# Reading an antibody interface on a bacterial HTH domain, one substitution at a time

The target is a DNA-binding helix-turn-helix (HTH) domain-containing protein from bacteria. HTH domains are compact helical folds that many bacterial proteins use to recognise DNA.

Target sequence: MQIRPRLEALIDDMLDGHILLDEALEEFEKLYIEKAYTRNKKRISHTAAALGIHRNTISKRVNSYRAEERKHQQNGARRRGNSKAH

The binder is an antibody Fv, with a heavy-chain variable domain (HC) and a light-chain variable domain (LC). Residues are numbered sequentially along each chain.

Starting design: VH: EVQLVESGGGVVQPGRSLRLSCAASGFDFDDYKMHWVRQAPGKGPEWVAVIISRSDRTHSADSVKGRFTISRDNSFNTLYLQMNSLGPEDTAVYYCARLAKMESLLQPSARIDFWGQGTLVTVSS VL: QSVLTQPPSVSGAPGQRVTISCTGSSSNIGAGFGVHWYQQLPGRAPKLLIFDNNKRPSGVPDRFSGSKSGTSASLAITGLQTEDEAYYYCQSRKINSYELVFGGGTKVTVL

Computed backbone of the complex, before any changes:
Amino acid sequence: MQIRPRLEALIDDMLDGHILLDEALEEFEKLYIEKAYTRNKKRISHTAAALGIHRNTISKRVNSYRAEERKHQQNGARRRGNSKAH
Amino acid sequence: EVQLVESGGGVVQPGRSLRLSCAASGFDFDDYKMHWVRQAPGKGPEWVAVIISRSDRTHSADSVKGRFTISRDNSFNTLYLQMNSLGPEDTAVYYCARLAKMESLLQPSARIDFWGQGTLVTVSS
Amino acid sequence: QSVLTQPPSVSGAPGQRVTISCTGSSSNIGAGFGVHWYQQLPGRAPKLLIFDNNKRPSGVPDRFSGSKSGTSASLAITGLQTEDEAYYYCQSRKINSYELVFGGGTKVTVL
């Protein structure tokens, strides 16, 4: 499947969901960096070189994404009413 | 731990200016959208302005547009609100507010996860 | 005027259930945006109580619960306790905007 038609379909879904442009751009950057990080065996310097982005920036981004993932897992583990606090 | 500490409030005469500050600590300040939200005595909160994460793009409520300017200094982890041409309708406690990061594109978050303690602005003759 | 409509006050005896309504429109709650609730104790800043309609942050007791239907939302407090006496505000977002929209607040009184 060609990339452009898939991207256009995704953008239509985002607009239908009332996602603001800065929100869409931030999510795209996150997913792009996360996938590149995984493809470079979770090595910051290799990921930075592959993306042409300073290693300090990649390190900051990756650490931020991991911190948000931990919060999401904590929140997802709590259930209304019957779960003990983690 | 996250801390947001507002300052700069006080009593001013109509038509005057005031600059509020919010000192932030305990988080990566540049990564978050930051809001000013005000609460007039006996009323609910009212949105004032936002500055976008990792940018200098801003948006403000129509009631303050052209008079109030939100800004940030990421070197000092400080959020600002410049308030010009103040009137009695601007009397309120002004809160610095951090917007939680979005967890999902399909359910974008617009929740405030931390509020400062507020700074009182009174516009009185 | 607040964009979202809440009753000015509700009351209940200790141990009772109270509910607080929050009514919006198609341009906020009805557009599918989550509803958040804040508790404001006297002389204090608001604190997040419920987010995304029905989720509780860590440390919030399970006697607080929320729901959303159509253009409206509701906060329920069961097992009402004296420390629940506070103002409660609902909040959502305006469609195609960064604007946050709030209710006027509901004072909960414990009899």

All the structures here, and all the effects on binding, are computed: sensible estimates from a model, with no laboratory measurement behind them.

The site combines two helical stretches of the target, one running from about Met14 to Glu29 and the other from Lys60 to Gln74, with short loops at His18 to Leu20 and Asn75 to Gly76. It is rich in charge. Acidic residues (Asp22, Glu23, Glu26, Glu27, Glu29, Glu68) lie near basic ones (Lys60, Arg61, Lys71), while Ile19 and Leu20 offer a small greasy patch.

In the starting model, HC Lys33 forms a salt bridge with target Asp22, HC Arg54 with Glu29, and HC Asp28 with Lys60. HC Ile52 lies against Asp22, and HC Leu105 covers Ile19 and Glu27. On the light chain, Arg93 pairs with Glu23, Phe33 and Ile95 sit against His18, and Tyr98 reaches Leu20 and Asp22.

Each variant below is built on the running best, the strongest predicted design up to that point.

## HC p.Arg54Gly with HC p.Glu103Thr

Arg54 sits in CDR-H2 near target Glu29 and Arg61; Glu103 sits in CDR-H3 near His72 and Asn75. What happens when the first loses its side chain and the second becomes a small, uncharged threonine?

The pair is expected to reduce affinity, so the starting design remains the running best. Arg54 had a salt bridge with Glu29 and lay against Arg61, despite the like charge there. Gly54 has no steady contact with the target. Thr103 does settle against His72, where Glu103 made only slight contact. The lost salt bridge probably matters, though the two substitutions were not separated.

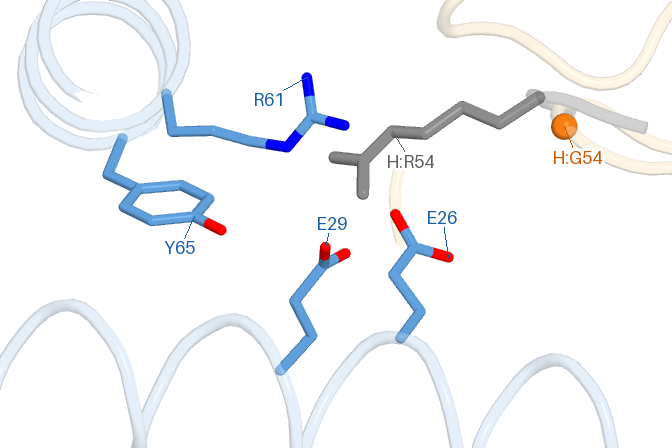
HC p.Arg54Gly, with the old side chain in gray, the new residue in orange and target residues Glu26, Glu29, Arg61 and Tyr65 in blue. Throughout, dashed lines are the polar contacts of just the one model drawn; the text follows the consensus of the predictions, so the two can differ.

## HC p.Ile52Leu

Residue 52, in CDR-H2, rests against target Asp22. Isoleucine and leucine are equally greasy and equal in size, differing only in where the chain branches. Can that matter?

This substitution is expected to enhance affinity, and the variant becomes the running best. Leu52 touches Asp22 just as Ile52 did, so the direct contact does not account for the gain. Elsewhere in the model, HC Lys33 adds a salt bridge with Glu26, which may contribute.

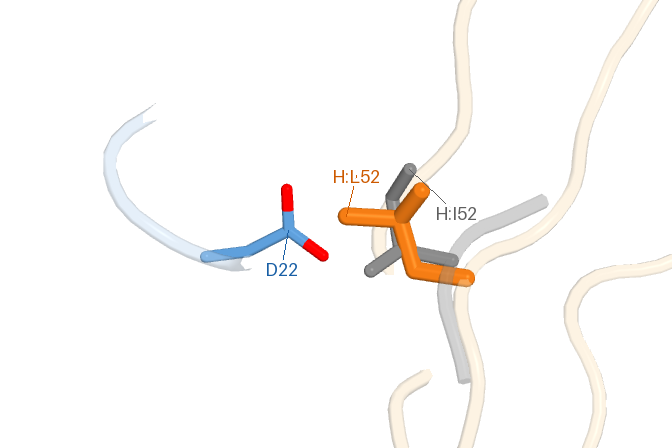
HC p.Ile52Leu beside target Asp22.

## HC p.Leu52Ile with HC p.Lys101Arg and HC p.Met102Gln

The first substitution restores the original residue in CDR-H2. The other two fall in CDR-H3, where Lys101 faces target Ser64 and Glu68 and Met102 lies against Glu23. Arginine keeps the positive charge, and glutamine swaps a greasy side chain for a polar one. How does the trio compare with the running best?

A reduction in affinity is predicted, and the running best is retained. Arg101 forms a salt bridge with Glu26 and still touches Glu68, but the hydrogen bond to Ser64 and the salt bridge with Glu68 are gone. Gln102 stays on Glu23 and adds a hydrogen bond to its backbone. Away from these positions, the salt bridges of HC Lys33 with Glu26 and HC Asp113 with Lys71 disappear. The result agrees with the preference for Leu52 seen above, but it cannot be assigned to any one of the three.

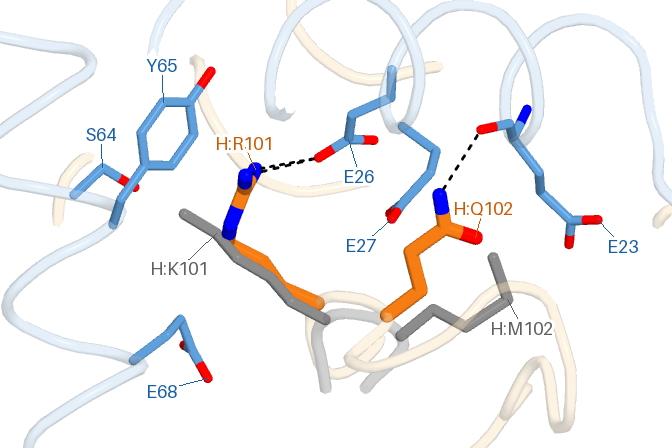
HC p.Lys101Arg and HC p.Met102Gln near target Glu23, Glu26, Glu27, Ser64, Tyr65 and Glu68.

## LC p.Tyr98Ile

Tyr98, in CDR-L3, contacts target Leu20 and Asp22 and also hydrogen-bonds to Asp22. Isoleucine is greasy but has neither a ring nor a hydroxyl. Is greasiness enough here?

The model expects this single substitution to reduce affinity by a large margin, so it is not carried forward. Ile98 keeps the contact with Leu20 but loses both the packing and the hydrogen bond at Asp22. A plausible reading is that this spot needs a side chain both greasy and polar, since it spans a greasy residue and an acidic one.

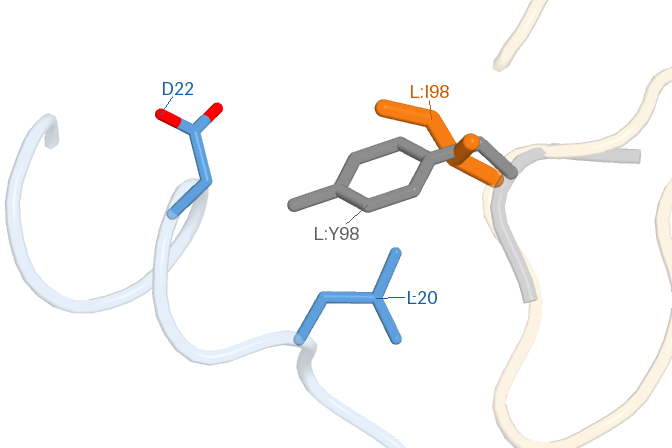
LC p.Tyr98Ile at target Leu20 and Asp22.

## HC p.Leu106Asp with LC p.Lys55Leu

Leu106, in CDR-H3, has no steady contact with the target. Lys55, in CDR-L2, lies along target Arg79. One substitution adds a negative charge and the other removes a positive one. Where does predicted affinity go?

Together they are expected to enhance it, and the pair is carried forward in a new running best. The contacts offer no clear reason: Asp106 touches the target no more than Leu106 did, and Leu55 gives up the contact with Arg79. Nor can the gain be credited to either one alone.

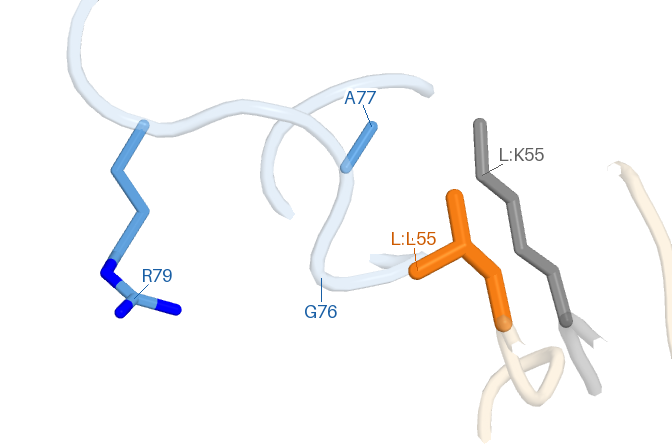
LC p.Lys55Leu near target Gly76, Ala77 and Arg79.

## HC p.Arg57His with HC p.Asp113Phe and LC p.Ala31Pro

Arg57, in CDR-H2, just reaches target Asp22. Asp113, in CDR-H3, forms a salt bridge with Lys71. Ala31, in CDR-L1, grazes His18. What follows from changing all three?

Affinity is expected to be greatly reduced, and the running best does not change. The antibody shifts on the target in this model, so several contacts move at once. Phe113 cannot pair with Lys71 and only brushes Asn75, while His57 and Pro31 have no steady contact. HC Pro108 comes away from Ile19, and LC Phe51 from Asn75. Loss of the negative charge facing Lys71 is a likely contributor, but the three substitutions remain entangled.

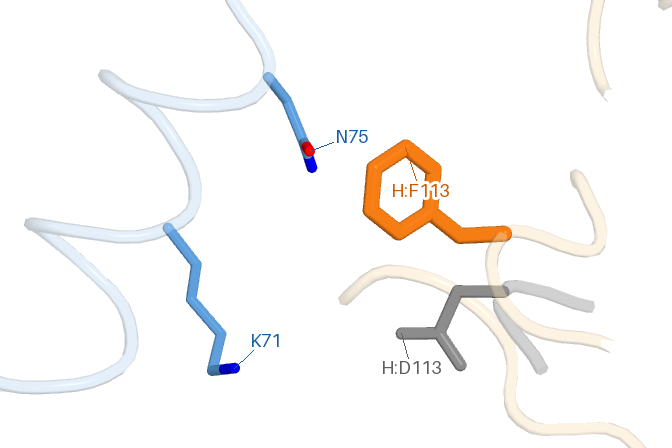
HC p.Asp113Phe near target Lys71 and Asn75.

## HC p.Arg57Gln

Here Arg57 changes alone, to a polar, uncharged glutamine. How much does its light touch on target Asp22 count for?

Very little, it seems: affinity is expected to stay about the same, and the running best is kept. Gln57 has no steady contact with the target, while HC Leu105 gains one with Met14. The contact that Arg57 gave up was slight to begin with, which fits the flat result.

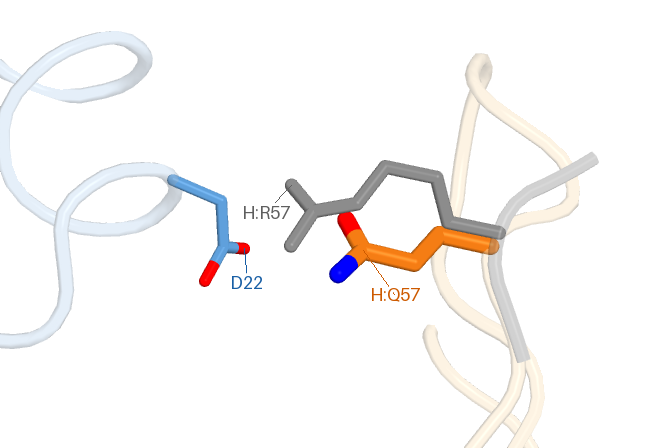
HC p.Arg57Gln near target Asp22.

## LC p.Ser97Pro

Ser97 neighbours Tyr98 in CDR-L3 and only skims target Leu20. Proline stiffens the backbone. Does a residue with so little contact tolerate that?

Not according to the model, which expects reduced affinity; the running best stands. Pro97 skims Leu20 much as Ser97 did. The differences appear further away: LC Arg93 loses its salt bridge with Glu23, while HC Lys33 gains one with that same residue and HC Gln107 hydrogen-bonds to Arg79. Proline's rigidity may disturb the loop that carries Arg93.

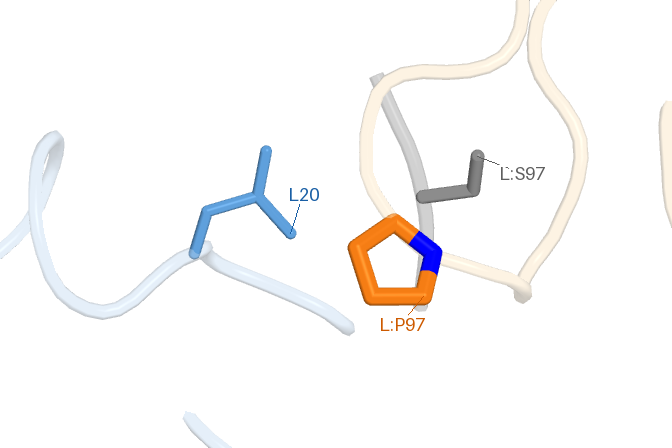
LC p.Ser97Pro near target Leu20.

## HC p.Arg111Tyr with LC p.Phe51Leu and LC p.Leu55Lys

Arg111, in CDR-H3, lightly touches target Asn75. Phe51, a light-chain framework residue, lies against the same Asn75. The third substitution returns the original lysine to CDR-L2. What does the combination do?

It is expected to enhance affinity, and all three substitutions enter the new running best. Direct contacts barely change: Tyr111 still grazes Asn75, Leu51 still packs there, and Lys55 just meets Gly76. More happens at HC Lys101, which exchanges its hydrogen bond to Ser64 for a salt bridge with Glu26 and a hydrogen bond from its backbone to His72. HC Leu105 also reaches Met14, though LC Arg93 loses its hydrogen bond to the backbone of His18. The new Lys101 contacts may help, but no single substitution can claim the gain.

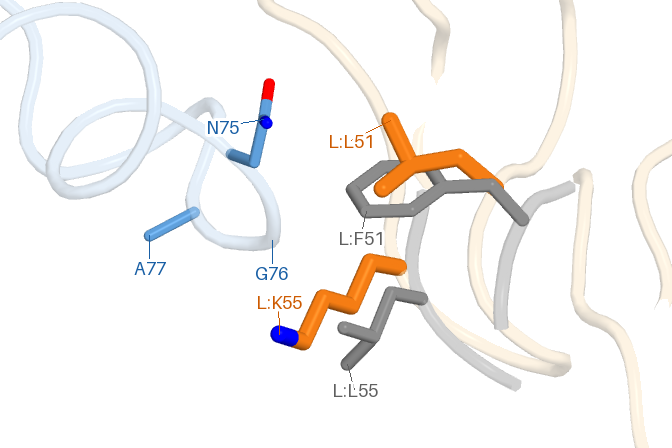
LC p.Leu55Lys and LC p.Phe51Leu near target Asn75, Gly76 and Ala77.

## HC p.Arg54Glu with HC p.Lys101Leu

Both positions now carry positive charge. Arg54 pairs with target Glu29 beside Arg61, and Lys101 pairs with Glu26 while lying against Glu68. What if the first charge is reversed and the second removed?

The model expects a large reduction in affinity, and the running best is unchanged. Glu54 finds a new partner in Arg61 but gives up Glu29. Leu101 still lies on Glu68, yet its salt bridge with Glu26 and its backbone hydrogen bond to His72 are both lost. HC Asp28 also lets go of Lys60. Removing positive charge opposite the target's glutamates probably costs binding, though the share of each position is unknown.

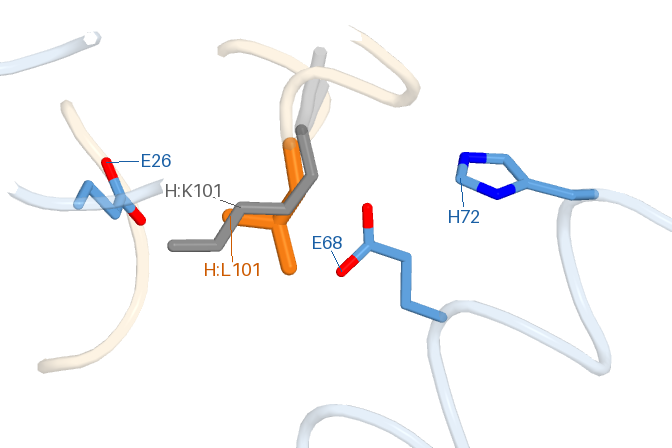
HC p.Lys101Leu near target Glu26, Glu68 and His72.

## HC p.Leu52Met with HC p.Ser53Met

Leu52 rests on target Asp22, and its CDR-H2 neighbour Ser53 just touches Glu26. Methionine is greasy, long and flexible. Do two of them improve the fit?

No: affinity is expected to fall sharply, and neither is carried forward. This happens even though Met52 still packs on Asp22, Met53 packs more fully on Glu26 and HC Arg57 gains a salt bridge with Asp22. On the other side of the balance, HC Lys101 loses its salt bridge with Glu26. A greasy Met53 against a charged glutamate may be a poor match, but the pair leaves that unproven.

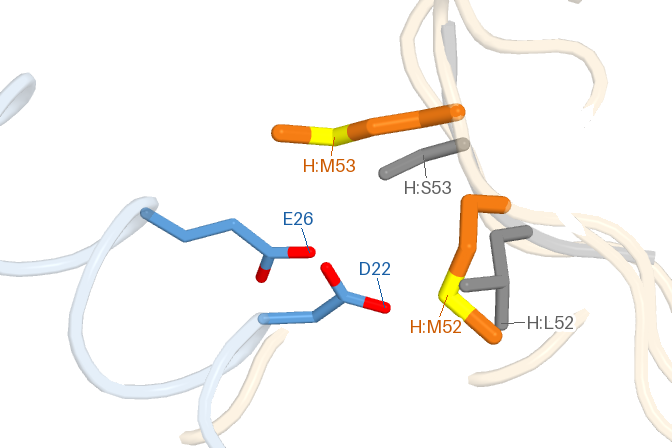
HC p.Leu52Met and HC p.Ser53Met near target Asp22 and Glu26.

## HC p.Asp28Glu

Asp28, in CDR-H1, forms a salt bridge with target Lys60. Glutamate has the same charge on a longer arm. Is the extra length useful?

It makes no real difference, with affinity expected to hold about level, and the running best keeps Asp28. Glu28 only skims Lys60, so the salt bridge is lost from the model. HC Asp30 also pairs with Lys60 in the running best, which may soften the loss.

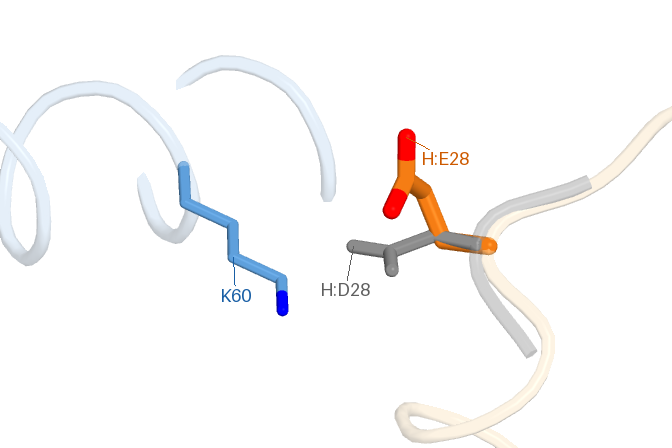
HC p.Asp28Glu near target Lys60.

## HC p.Asp30Leu

The other CDR-H1 partner of target Lys60 is now replaced by a greasy leucine. Is this acid needed?

Apparently not on its own: predicted affinity is about unchanged, and the running best stays in place. Leu30 has no steady contact with the target, so a salt bridge is lost here too. Asp28 may be enough to answer Lys60.

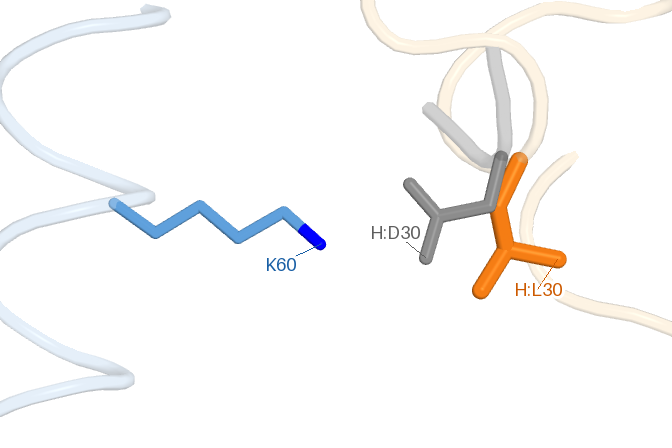
HC p.Asp30Leu near target Lys60.

## LC p.Ser97Tyr with LC p.Tyr98Leu

These CDR-L3 neighbours trade character: the small residue skimming target Leu20 becomes tyrosine, and the tyrosine on Leu20 and Asp22 becomes leucine. Can a tyrosine one place along do the same job?

It cannot in this model, which expects a large drop in affinity; the running best holds. Tyr97 only skims Leu20. Leu98 packs on Leu20 but loses its contact and hydrogen bond with Asp22, the same loss seen with Ile98. New hydrogen bonds from HC Ser53 to Glu26 and HC Lys101 to Ser64 do not make up for it.

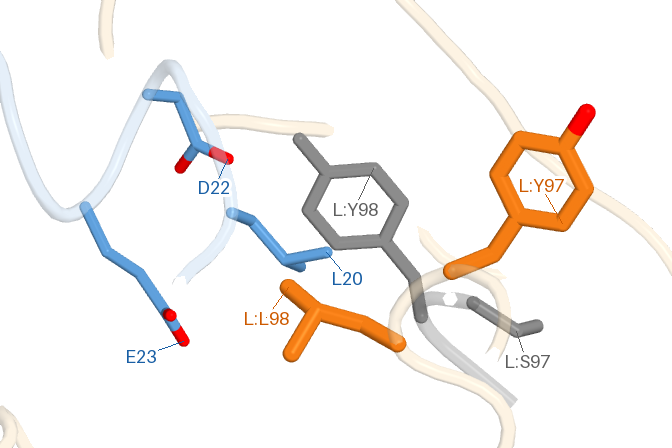
LC p.Tyr98Leu and LC p.Ser97Tyr near target Leu20, Asp22 and Glu23.

## HC p.Leu52Asn

Leu52 meets an acidic residue, target Asp22, so a polar partner might look natural. Does asparagine suit the position?

Affinity is expected to be much reduced, and Leu52 stays in the running best. Asn52 barely meets Asp22. HC Arg54 also comes off Arg61, and HC Lys101 trades its salt bridge with Glu26 for a hydrogen bond to Ser64. Asparagine is smaller and more polar than leucine, and probably fills this spot less well.

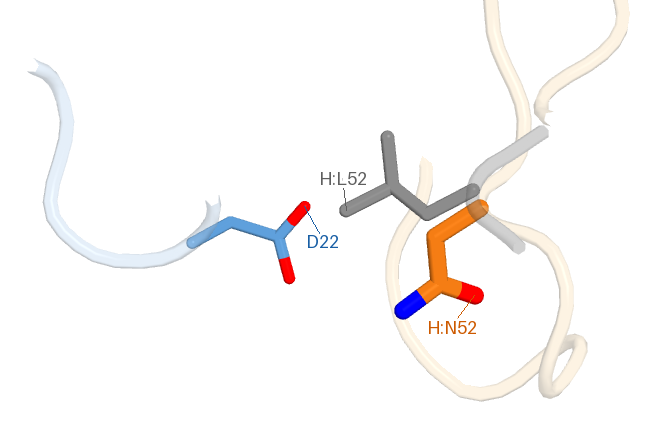
HC p.Leu52Asn near target Asp22.

## The final design

The overall best is the variant that brought in HC p.Arg111Tyr, LC p.Phe51Leu and LC p.Leu55Lys. Relative to the start, it carries HC p.Ile52Leu, HC p.Leu106Asp, HC p.Arg111Tyr and LC p.Phe51Leu; LC Lys55 is back to its original identity. Its affinity is predicted to be far better than that of the starting design, and the model is confident in the interface. Whether it binds in reality is unknown.

Final design: VH: EVQLVESGGGVVQPGRSLRLSCAASGFDFDDYKMHWVRQAPGKGPEWVAVILSRSDRTHSADSVKGRFTISRDNSFNTLYLQMNSLGPEDTAVYYCARLAKMESLDQPSAYIDFWGQGTLVTVSS VL: QSVLTQPPSVSGAPGQRVTISCTGSSSNIGAGFGVHWYQQLPGRAPKLLILDNNKRPSGVPDRFSGSKSGTSASLAITGLQTEDEAYYYCQSRKINSYELVFGGGTKVTVL

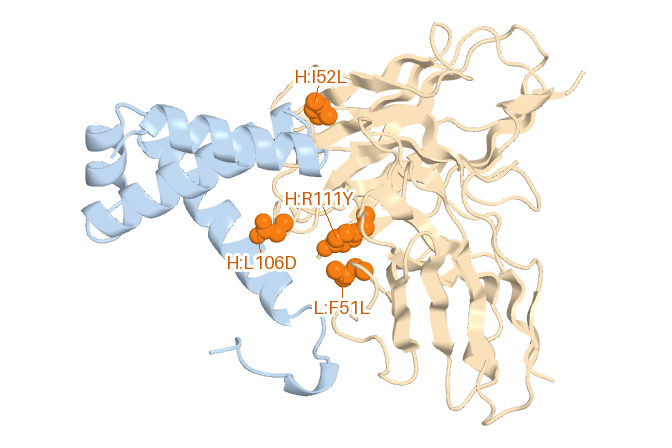
The whole final complex, with the target in pale blue, the binder in pale orange and the side chains that differ from the start as orange spheres.

## What this target wants from a binder

The predictions favor a binder that answers the target's charges and keeps a few well-shaped greasy contacts between them. The clearest position is LC 98, where tyrosine serves both Leu20 and Asp22. Isoleucine alone there is predicted to be very costly, and leucine fares as badly in a paired variant.

HC 52 favors leucine. Isoleucine is predicted to be weaker and asparagine much weaker, while methionine was tried only beside another substitution. Packing on Asp22 does not by itself explain this ranking.

Positive charge is favored at HC 54, facing Glu29, and at HC 101, facing Glu26 and Glu68. Glycine or glutamate at 54, and leucine at 101, appear only in weaker variants, but always in company, so the cost of each is uncertain. An acid at HC 113, opposite Lys71, looks worth keeping with the same caution.

Lys60 is more forgiving. Either HC Asp28 or HC Asp30 can be altered singly with little predicted effect, though changing both at once is untested. HC Arg57 also tolerates glutamine.

The predictions advise against proline at LC 97, despite that residue's slight contact. More broadly, they caution against giving up charge pairs for bulk, and against judging a substitution only by the contacts it makes itself.